# Nanobody mutations against a CoA-binding protein

The target was a CoA-binding protein from Bacteria candidate phyla.

Target sequence: MKIALFGASPRPDSLALKIQNHTISWNQTFLPINPKYEEIDGIKTYPDLTSLPEMPDLVVFMTNPQISLTLLDQVATKKVKKVWFQPGSFDDSVISKAETLGLKINTTHCILVAPQNLVEEFVNKD

Starting nanobody, numbered sequentially: DVQLQESGGGLVQAGGSLRLSCAASGSSVSDLWMGWWRQAPGKEREFVARITDGGSIKLADSVKGRFTISIDSAENTLALQMNRLKPEDTAVYYCFAQGDGLYWGQGTQVTVSS

Structure prediction before any mutation:
């Protein structure tokens, strides 16, 4: 499973860095996205979704809702279908746009507490 | 596709040294970002050290001055020299490579006894 994270951050104790370390511990490919950074804890970071060397199976949002709304255009352009919104990364406008784009979304579970198999089932379900 | 195989783990007394090796196939080590992560019992995997395809080195603060990371292009291997080992360095050490994706080895156990 290949996981990209919008809003990746090197800040100690940040939820974004916890998500990075958590998904790496699943032996999954982690692709951090934030134009502010070239690297986060030794992992090469990408400025946007289109710069990724491979298409992710899942895009996770850790951005504020205004930024999340804008970034959904990249998700649609890359034809990624599975989107996971962390708490605080969405509002009604973000959900509405994601649904209009035909995306399958999670708004109910935090990836840090969700069982790995629940996330895998979400990614693999058509 | 990149394949990684770690070796060199084992049991060592505190204050001792150990050298880990990671053999890569499927790509040249000089074209990859490569490094080491470790996972102690009951903890999440944490960054140890990495070397970029341009040769730039970064070490975690907890290992600076004790660990050295290097690449051997002729053998297509990555190494981690670990000196002045402490019990808190006890972990499974994973080699990683980043190129067209992120790739992991199977891990090698390092145990540091007091």
């Amino acid at each position: 499973m290949k996981i990209a994270l919008f809003g990746a951050s090197p800040r100690p104790d940040s939820l974004a860095l916890k998500i990075q370390n958590h998904t790496i511990s699943w032996n999954q490919t982690f692709l951090p996205i934030n134009p502010k950074y070239e690297e986060i804890d030794g992992i090469k970071t990408y400025p946007d979704l289109t710069s990724l060397p491979e298409m992710p199976d899942l895009v996770v949002f850790m951005t504020n809702p205004q930024i999340s709304l804008t970034l959904l255009d990249q998700v649609a352009t890359k034809k990624v279908k599975k989107v996971w919104f962390q708490p605080g990364s969405f509002d009604d406008s973000v959900i509405s746009k994601a649904e209009t784009l035909g995306l399958k979304i999670n708004t109910t579970h935090c990836i840090l507490v969700a069982p790995q198999n629940l996330v895998e089932e979400f990614v693999n379900k058509d | 596709d990149v394949q990684l195989q770690e070796s060199g783990g084992g049991l060592v007394q505190a204050g001792g040294s150990l050298r880990l090796s990671c053999a890569a196939s499927g790509s040249s080590v000089s074209d990859l970002w490569m490094g080491w992560w470790r996972q102690a019992p009951g903890k999440e995997r944490e960054f140890v050290a990495r070397i970029t395809d341009g040769g730039s080195i970064k070490l975690a603060d907890s290992v600076k001055g004790r660990f050295t990371i290097s690449i051997d292009s002729a053998e297509n291997t990555l190494a981690l020299q670990m000196n002045r080992l402490k019990p808190e360095d006890t972990a499974v050490y994973y080699c990683f490579a980043q190129g067209d994706g992120l790739y992991w080895g199977q891990g090698t156990q390092v145990t540091v006894s007091s």

All structures and binding effects described here were computed, not measured.

## The binder loops near target E39 and E54

Trial 1 made G54->P in the binder's CDR2, where the glycine had no lasting contact with the target. The mutation was predicted to be damaging, and the starting design remained the parent. Proline made no contact either, so the interface offered no explanation, though its rigid backbone may have suited the loop poorly.

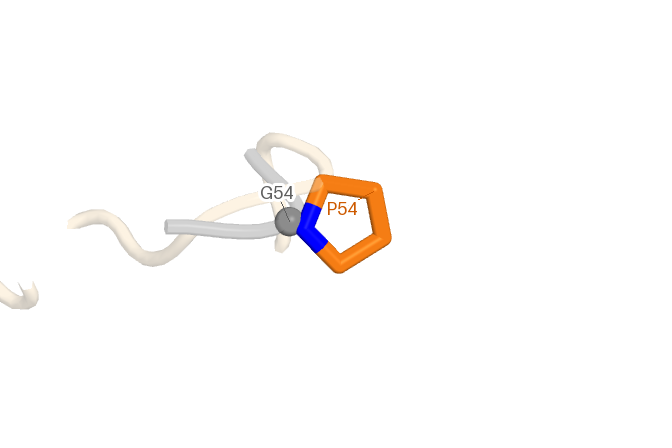
Binder G54->P, old side chain in gray and new in orange, with no target residue (blue in these close-ups) near enough to be drawn. Each close-up shows one of several predicted models, with close polar atoms joined by dashes; the discussion ignores those that don't recur across predictions.

Trial 2 was R50->F + D100->L. In CDR2, R50 formed a salt bridge with target E39 and rested against target G42, while D100 in CDR3 grazed target P53 and E54. The pair was predicted to be severely damaging, and no reliable binding pose emerged. Phenylalanine cannot pair with a carboxylate, which made the lost charge a plausible cause, but the leucine could also have contributed.

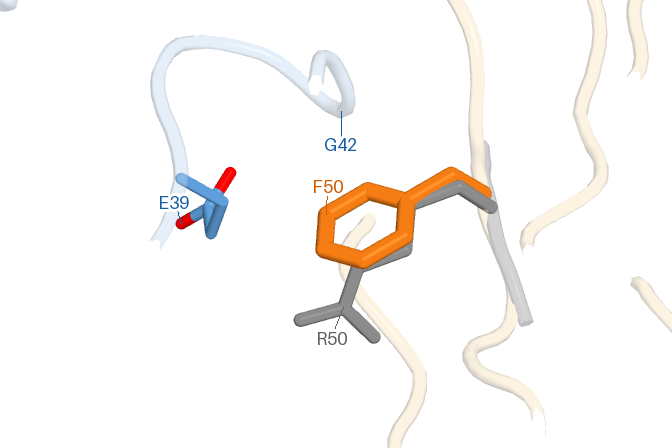
Binder R50->F beside target E39 and G42.

Trial 3 combined S28->P + D100->S. The CDR1 serine had no steady target contact, and D100 lay at the edge of target P53 and E54. This was predicted to be advantageous and became the parent. P28 stayed clear of the target, and S100 only brushed the same residues. Removing a negative charge near a glutamate may have helped, as may a stiffer CDR1.

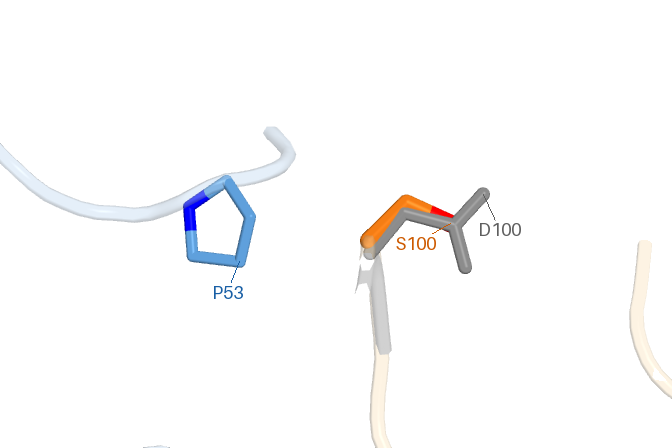
Binder D100->S beside target P53.

## Position 96 and other contacts with the target's loops

Trial 4 tested F96->S, removing a CDR3 ring that lay against target I43. The prediction was that it would be tolerated, with about the same standing, and the parent was retained. Serine made no steady contact, and binder Q98 lost its hydrogen bond to target Y46. However, binder S100 and L102 gained packing with target E54 and T29 respectively, which may have compensated.

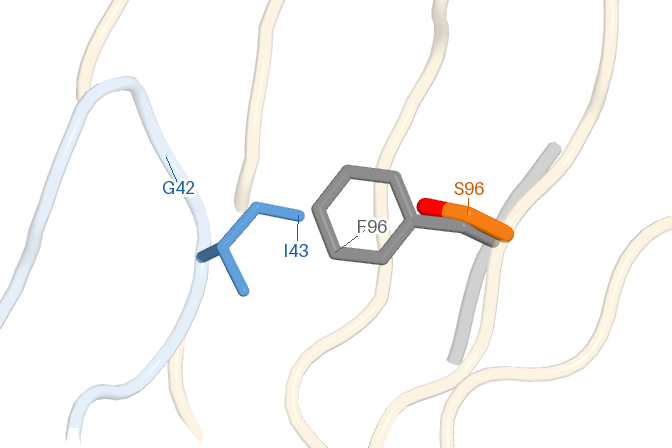
Binder F96->S beside target G42 and I43.

Trial 5 replaced the same ring, again in contact with target I43, through F96->Y. Tyrosine was predicted to be advantageous and was carried forward. It kept the I43 contact and hydrogen-bonded to the backbone of target G42. Binder W37 also gained a hydrogen bond to the backbone of target D41, and binder L102 settled against target T29. The added hydroxyl probably let a similarly sized ring engage the loop's exposed backbone as well as its hydrophobic side chain.

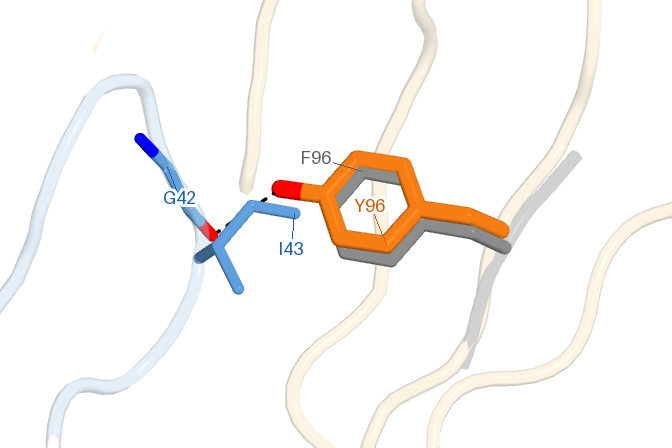
Binder F96->Y beside target G42 and I43.

In trial 6, the mutations were W33->N + S100->I. W33 in CDR1 leaned on target E39 and K44, and S100 by now touched and hydrogen-bonded to target E54. Together they were predicted to be highly damaging, leaving the complex without a dependable pose. Asparagine offers far less surface than tryptophan, and isoleucine has no hydroxyl for the glutamate, so either loss could have mattered.

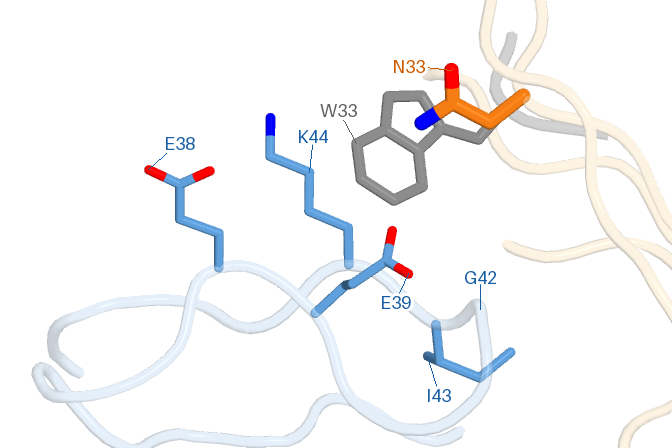
Binder W33->N beside target E39, G42, I43 and K44.

Trial 7 introduced Y96->W + S100->G. Binder Y96 contacted target I43 and bonded to the target G42 backbone, while S100 bonded to target E54. The predicted effect was strongly damaging. Tryptophan lay against G42 and I43 without the hydrogen bond, and glycine scarcely reached target P53 and E54. Binder W37 and L102 lost their bonds to target D41 and T29, although binder E44 gained one to target H22. The larger ring, the more flexible loop or both may have shifted the fit.

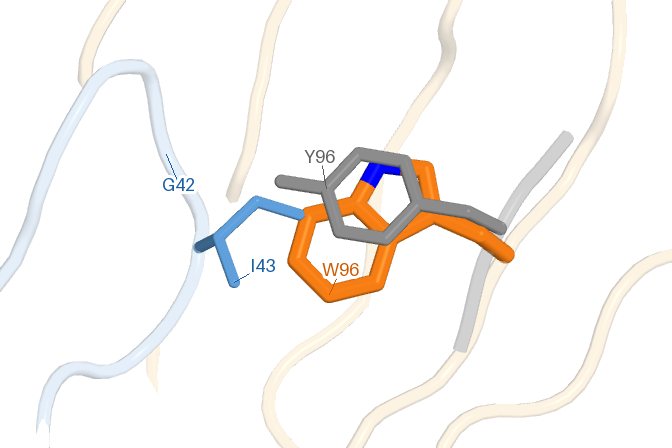
Binder Y96->W beside target G42 and I43.

Trial 8, Y96->F + S100->D, restored the starting residues in place of the hydroxyls that bonded to target G42 and E54. This reversion was predicted to be very damaging. F96 only skimmed G42, D100 only skimmed target P53, and the bond from binder W37 to target D41 disappeared. That agreed with trial 5 on the value of tyrosine, though the returning negative charge may have added to the cost.

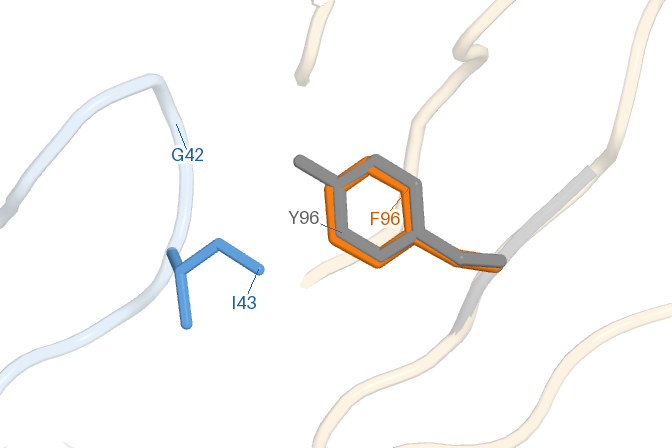
Binder Y96->F beside target G42 and I43.

## Q98, R50 and nearby CDR3 residues

Trial 9 was Q98->Y + S100->Y. Q98 in CDR3 lay along target I43 and K44 and hydrogen-bonded to the K44 backbone, and S100 held target E54. The double tyrosine was predicted to be severely damaging. With no trustworthy pose, the cause was uncertain, but bulky rings may not have fitted where slimmer polar groups had sat.

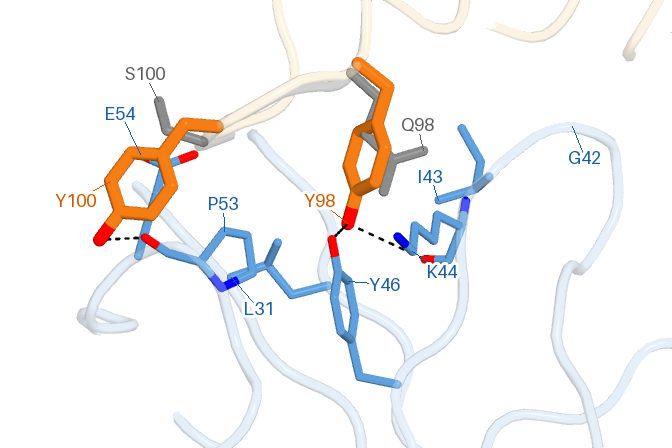
Binder Q98->Y + S100->Y near target I43, K44, Y46, P53 and E54.

Trial 10 paired R50->K + Q98->Y, changing the binder's salt bridge partner for target E39 and its link to the target K44 backbone. Again the prediction was heavily damaging, and the binder could not be placed with confidence. Lysine kept the charge but lacked arginine's broad, flat hydrogen-bonding group, while tyrosine lacked glutamine's amide. Their effects could not be separated.

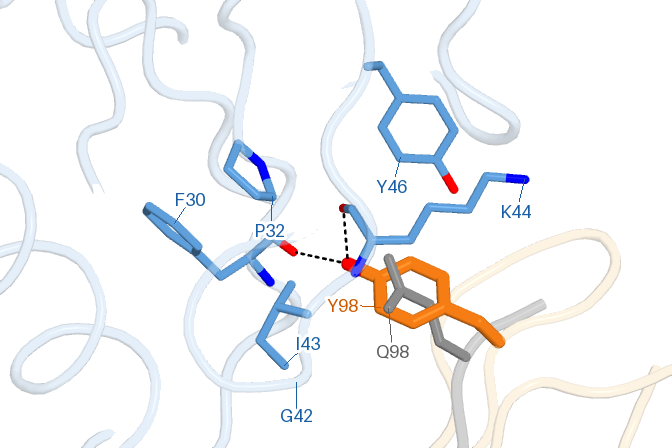
Binder Q98->Y near target G42, I43, K44 and Y46.

Trial 11 made R50->K + Y103->K. R50 engaged target E39 and G42, whereas Y103 in CDR3 made only glancing contact with target E54. These lysines were predicted to be very damaging, and no convincing pose was found. Positive charge near the target's glutamates was apparently not enough. Arginine's shape may have mattered, or Y103 may have supported the binder's own loop.

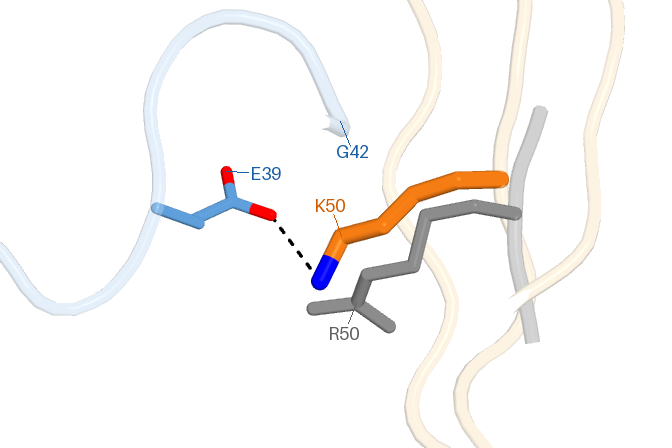
Binder R50->K beside target E39 and G42.

Trial 12 tried Q98->M + G101->Q. Q98 contacted target I43 and K44, including the backbone bond, and G101 in CDR3 just reached target T29. The combination was predicted to be strongly damaging, with the binding pose unresolved. Methionine resembles glutamine in size but cannot reproduce its hydrogen bonding, and a side chain at 101 may have restricted the loop.

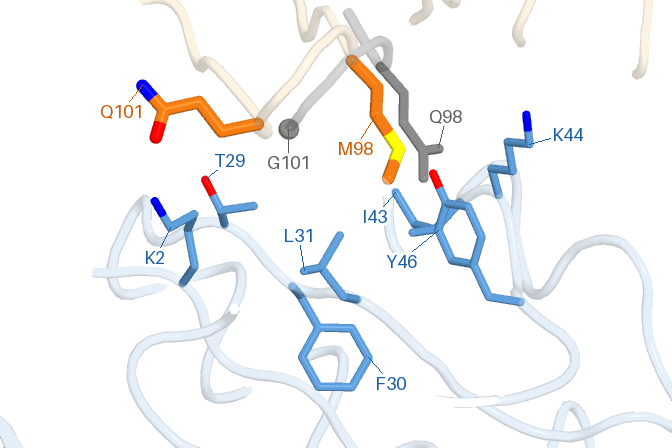
Binder Q98->M + G101->Q near target T29, I43, K44 and Y46.

## CDR3 beside the target's T29 strand

Trial 13 combined I57->T + L102->V. I57 in CDR2 had no persistent target contact. L102 in CDR3 nestled against target T29, F30 and I43, with a backbone hydrogen bond to T29. The pair was predicted to be advantageous and became the parent.

T57 remained away from the target, while V102 kept the T29 packing and made its backbone bond to target E54 instead. Binder W33 gained contact with target I43 and a bond to the target G42 backbone, and binder R45 gained contact with target I24. Binder Y96 and W37 lost their bonds to target G42 and D41. The shorter valine may have allowed the binder to reseat, although the threonine's share was unknown.

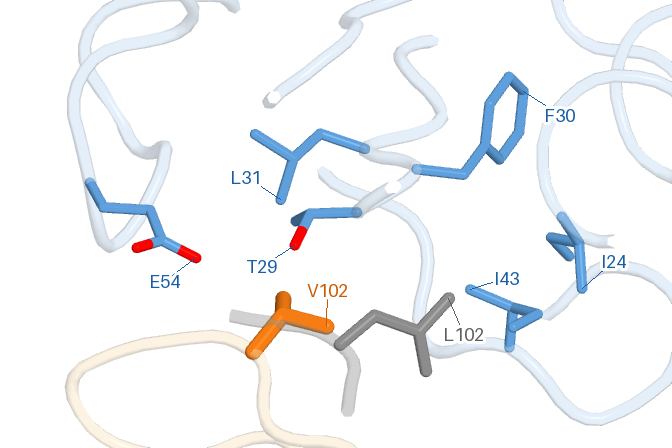
Binder L102->V near target T29, F30, I43 and E54.

Trial 14 was Y96->F + V102->L. Y96 rested on target I43, and V102 touched target T29 and bonded to target E54. The changes were predicted to be damaging. F96 kept the I43 contact, but L102 touched only target F30. Binder W33 lost contact with I43, while binder K58 gained a salt bridge to target E39. Since T57 was still present, the result supported Y96, V102 or both.

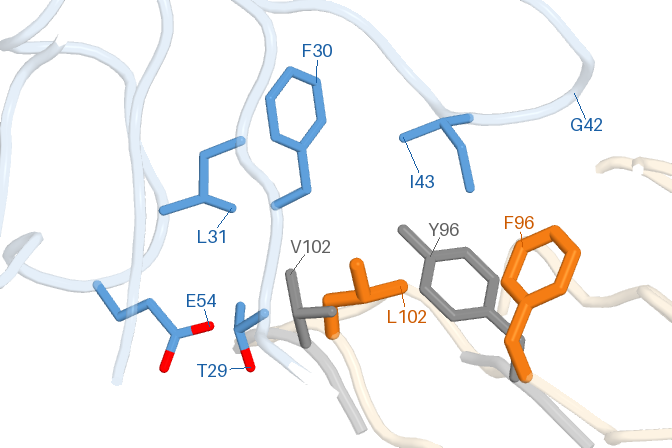
Binder V102->L + Y96->F near target T29, F30, G42, I43 and E54.

Trial 15 made only G101->A, at a glycine that now grazed target P53 and E54. Even this methyl group was predicted to be damaging. Alanine made the same faint contacts, and binder W33 lost its contact with target I43. The loop may have depended on backbone angles that favor glycine.

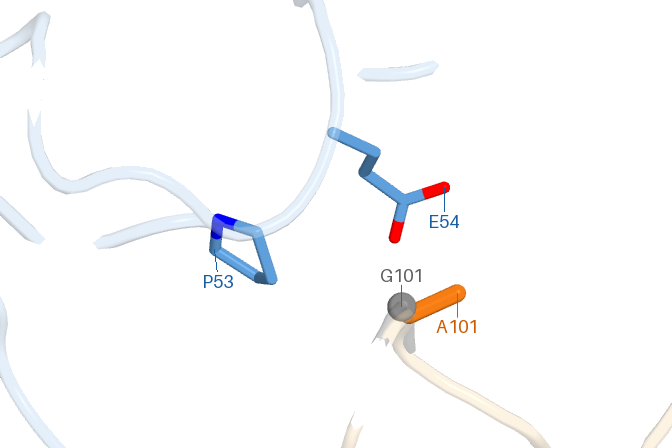
Binder G101->A beside target P53 and E54.

## W33, R50 and the CDR3 edge

Trial 16 introduced W33->R + G101->V. W33 covered target E39, I43 and K44 and bonded to the target G42 backbone, while G101 lay at the fringe of target P53 and E54. The predicted outcome was severely damaging. R33 formed a salt bridge with E39 and kept the G42 bond but lost I43, and V101 pressed against target T29 and E54. Binder Q98 and V102 lost their bonds to target Y46 and E54. Given the alanine result, valine may have distorted CDR3, though losing tryptophan could also have been costly.

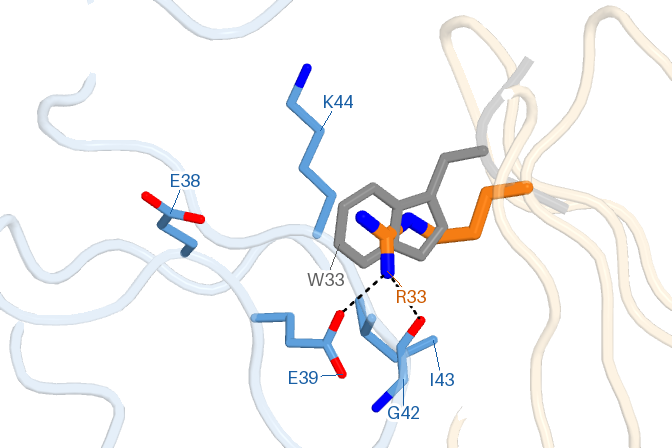
Binder W33->R beside target E39, G42, I43 and K44.

Trial 17 tested S100->D + V102->L. S100 was by then only lightly touching target P53, and V102 held target T29 and E54. This pair was predicted to be damaging. D100 placed its negative charge close to E54, and L102 resumed its earlier contacts with target T29, F30 and I43. Binder Y96 regained its bond to target G42, but binder W33 lost both G42 and I43. Charge repulsion and a return toward the earlier fit were both plausible causes.

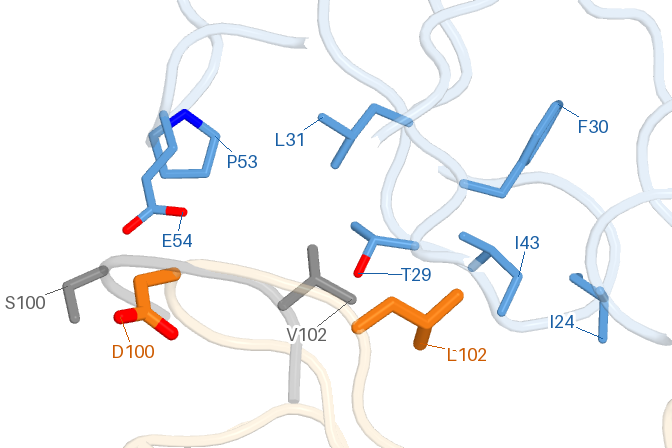
Binder V102->L + S100->D near target T29, F30, I43, P53 and E54.

Trial 18 was W33->F + R50->N. W33 spanned target E39, I43 and K44 and bonded to target G42, while R50 formed the salt bridge with E39. The mutations were predicted to be damaging, and the parent stood. F33 preserved the packing but had no ring NH to donate to G42. N50 made a neutral hydrogen bond to E39, and binder K58 took up a salt bridge there. These substitutes apparently recovered only part of what was lost.

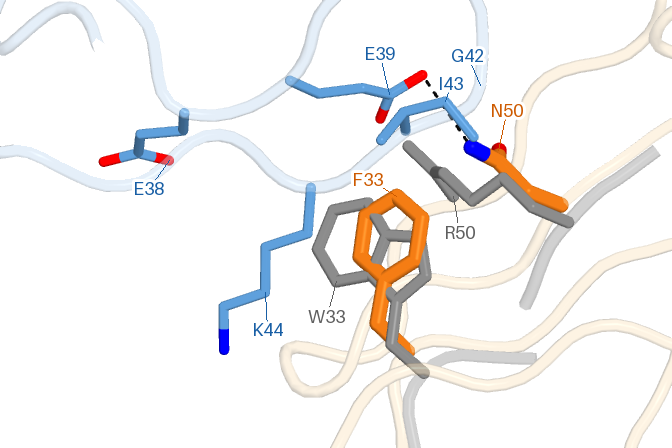
Binder W33->F + R50->N near target E39, G42, I43 and K44.

## What the target wants from a binder

The best design came from trial 13 and carried S28->P + I57->T + F96->Y + D100->S + L102->V. It was predicted to bind far better than the start, with moderate confidence in the modelled interface.

Final sequence: DVQLQESGGGLVQAGGSLRLSCAASGSPVSDLWMGWWRQAPGKEREFVARITDGGSTKLADSVKGRFTISIDSAENTLALQMNRLKPEDTAVYYCYAQGSGVYWGQGTQVTVSS

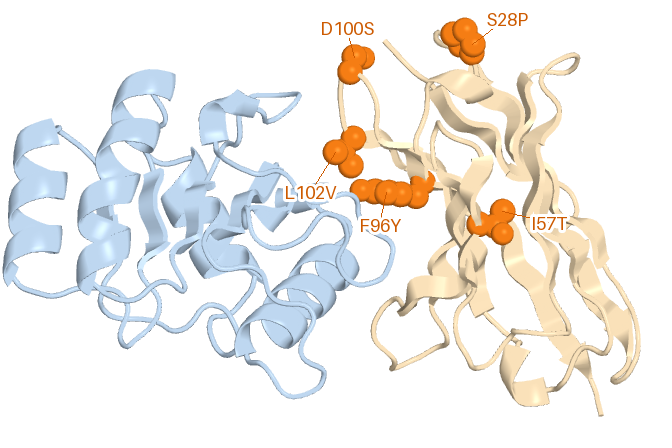
The final complex, with the target in pale blue, the binder in pale orange and side chains differing from the start as orange spheres.

The predictions favored a binder that wrapped the target loop from E39 to Y46. That meant tryptophan at 33 for broad packing and a backbone bond, arginine at 50 for target E39, and glutamine at 98 for the target K44 backbone and Y46. These were only changed alongside other positions, so their individual importance remained inferred. Tyrosine at 96, against target I43, had direct support, although its own hydrogen bond was absent from the final model.

The untested framework residues supplied the rest. Binder W37 and F47 lay against that same loop, while binder E44, R45 and W104 met the target helix around I24 and S25.

Toward target T29 and E54, the predictions favored a compact CDR3, with small, neutral serine at 100, glycine at 101 and valine at 102. They argued against negative charge or bulk at 100, a side chain at 101, proline at binder position 54, and giving up the established W33, R50 and Q98 contacts, even for an extra salt bridge.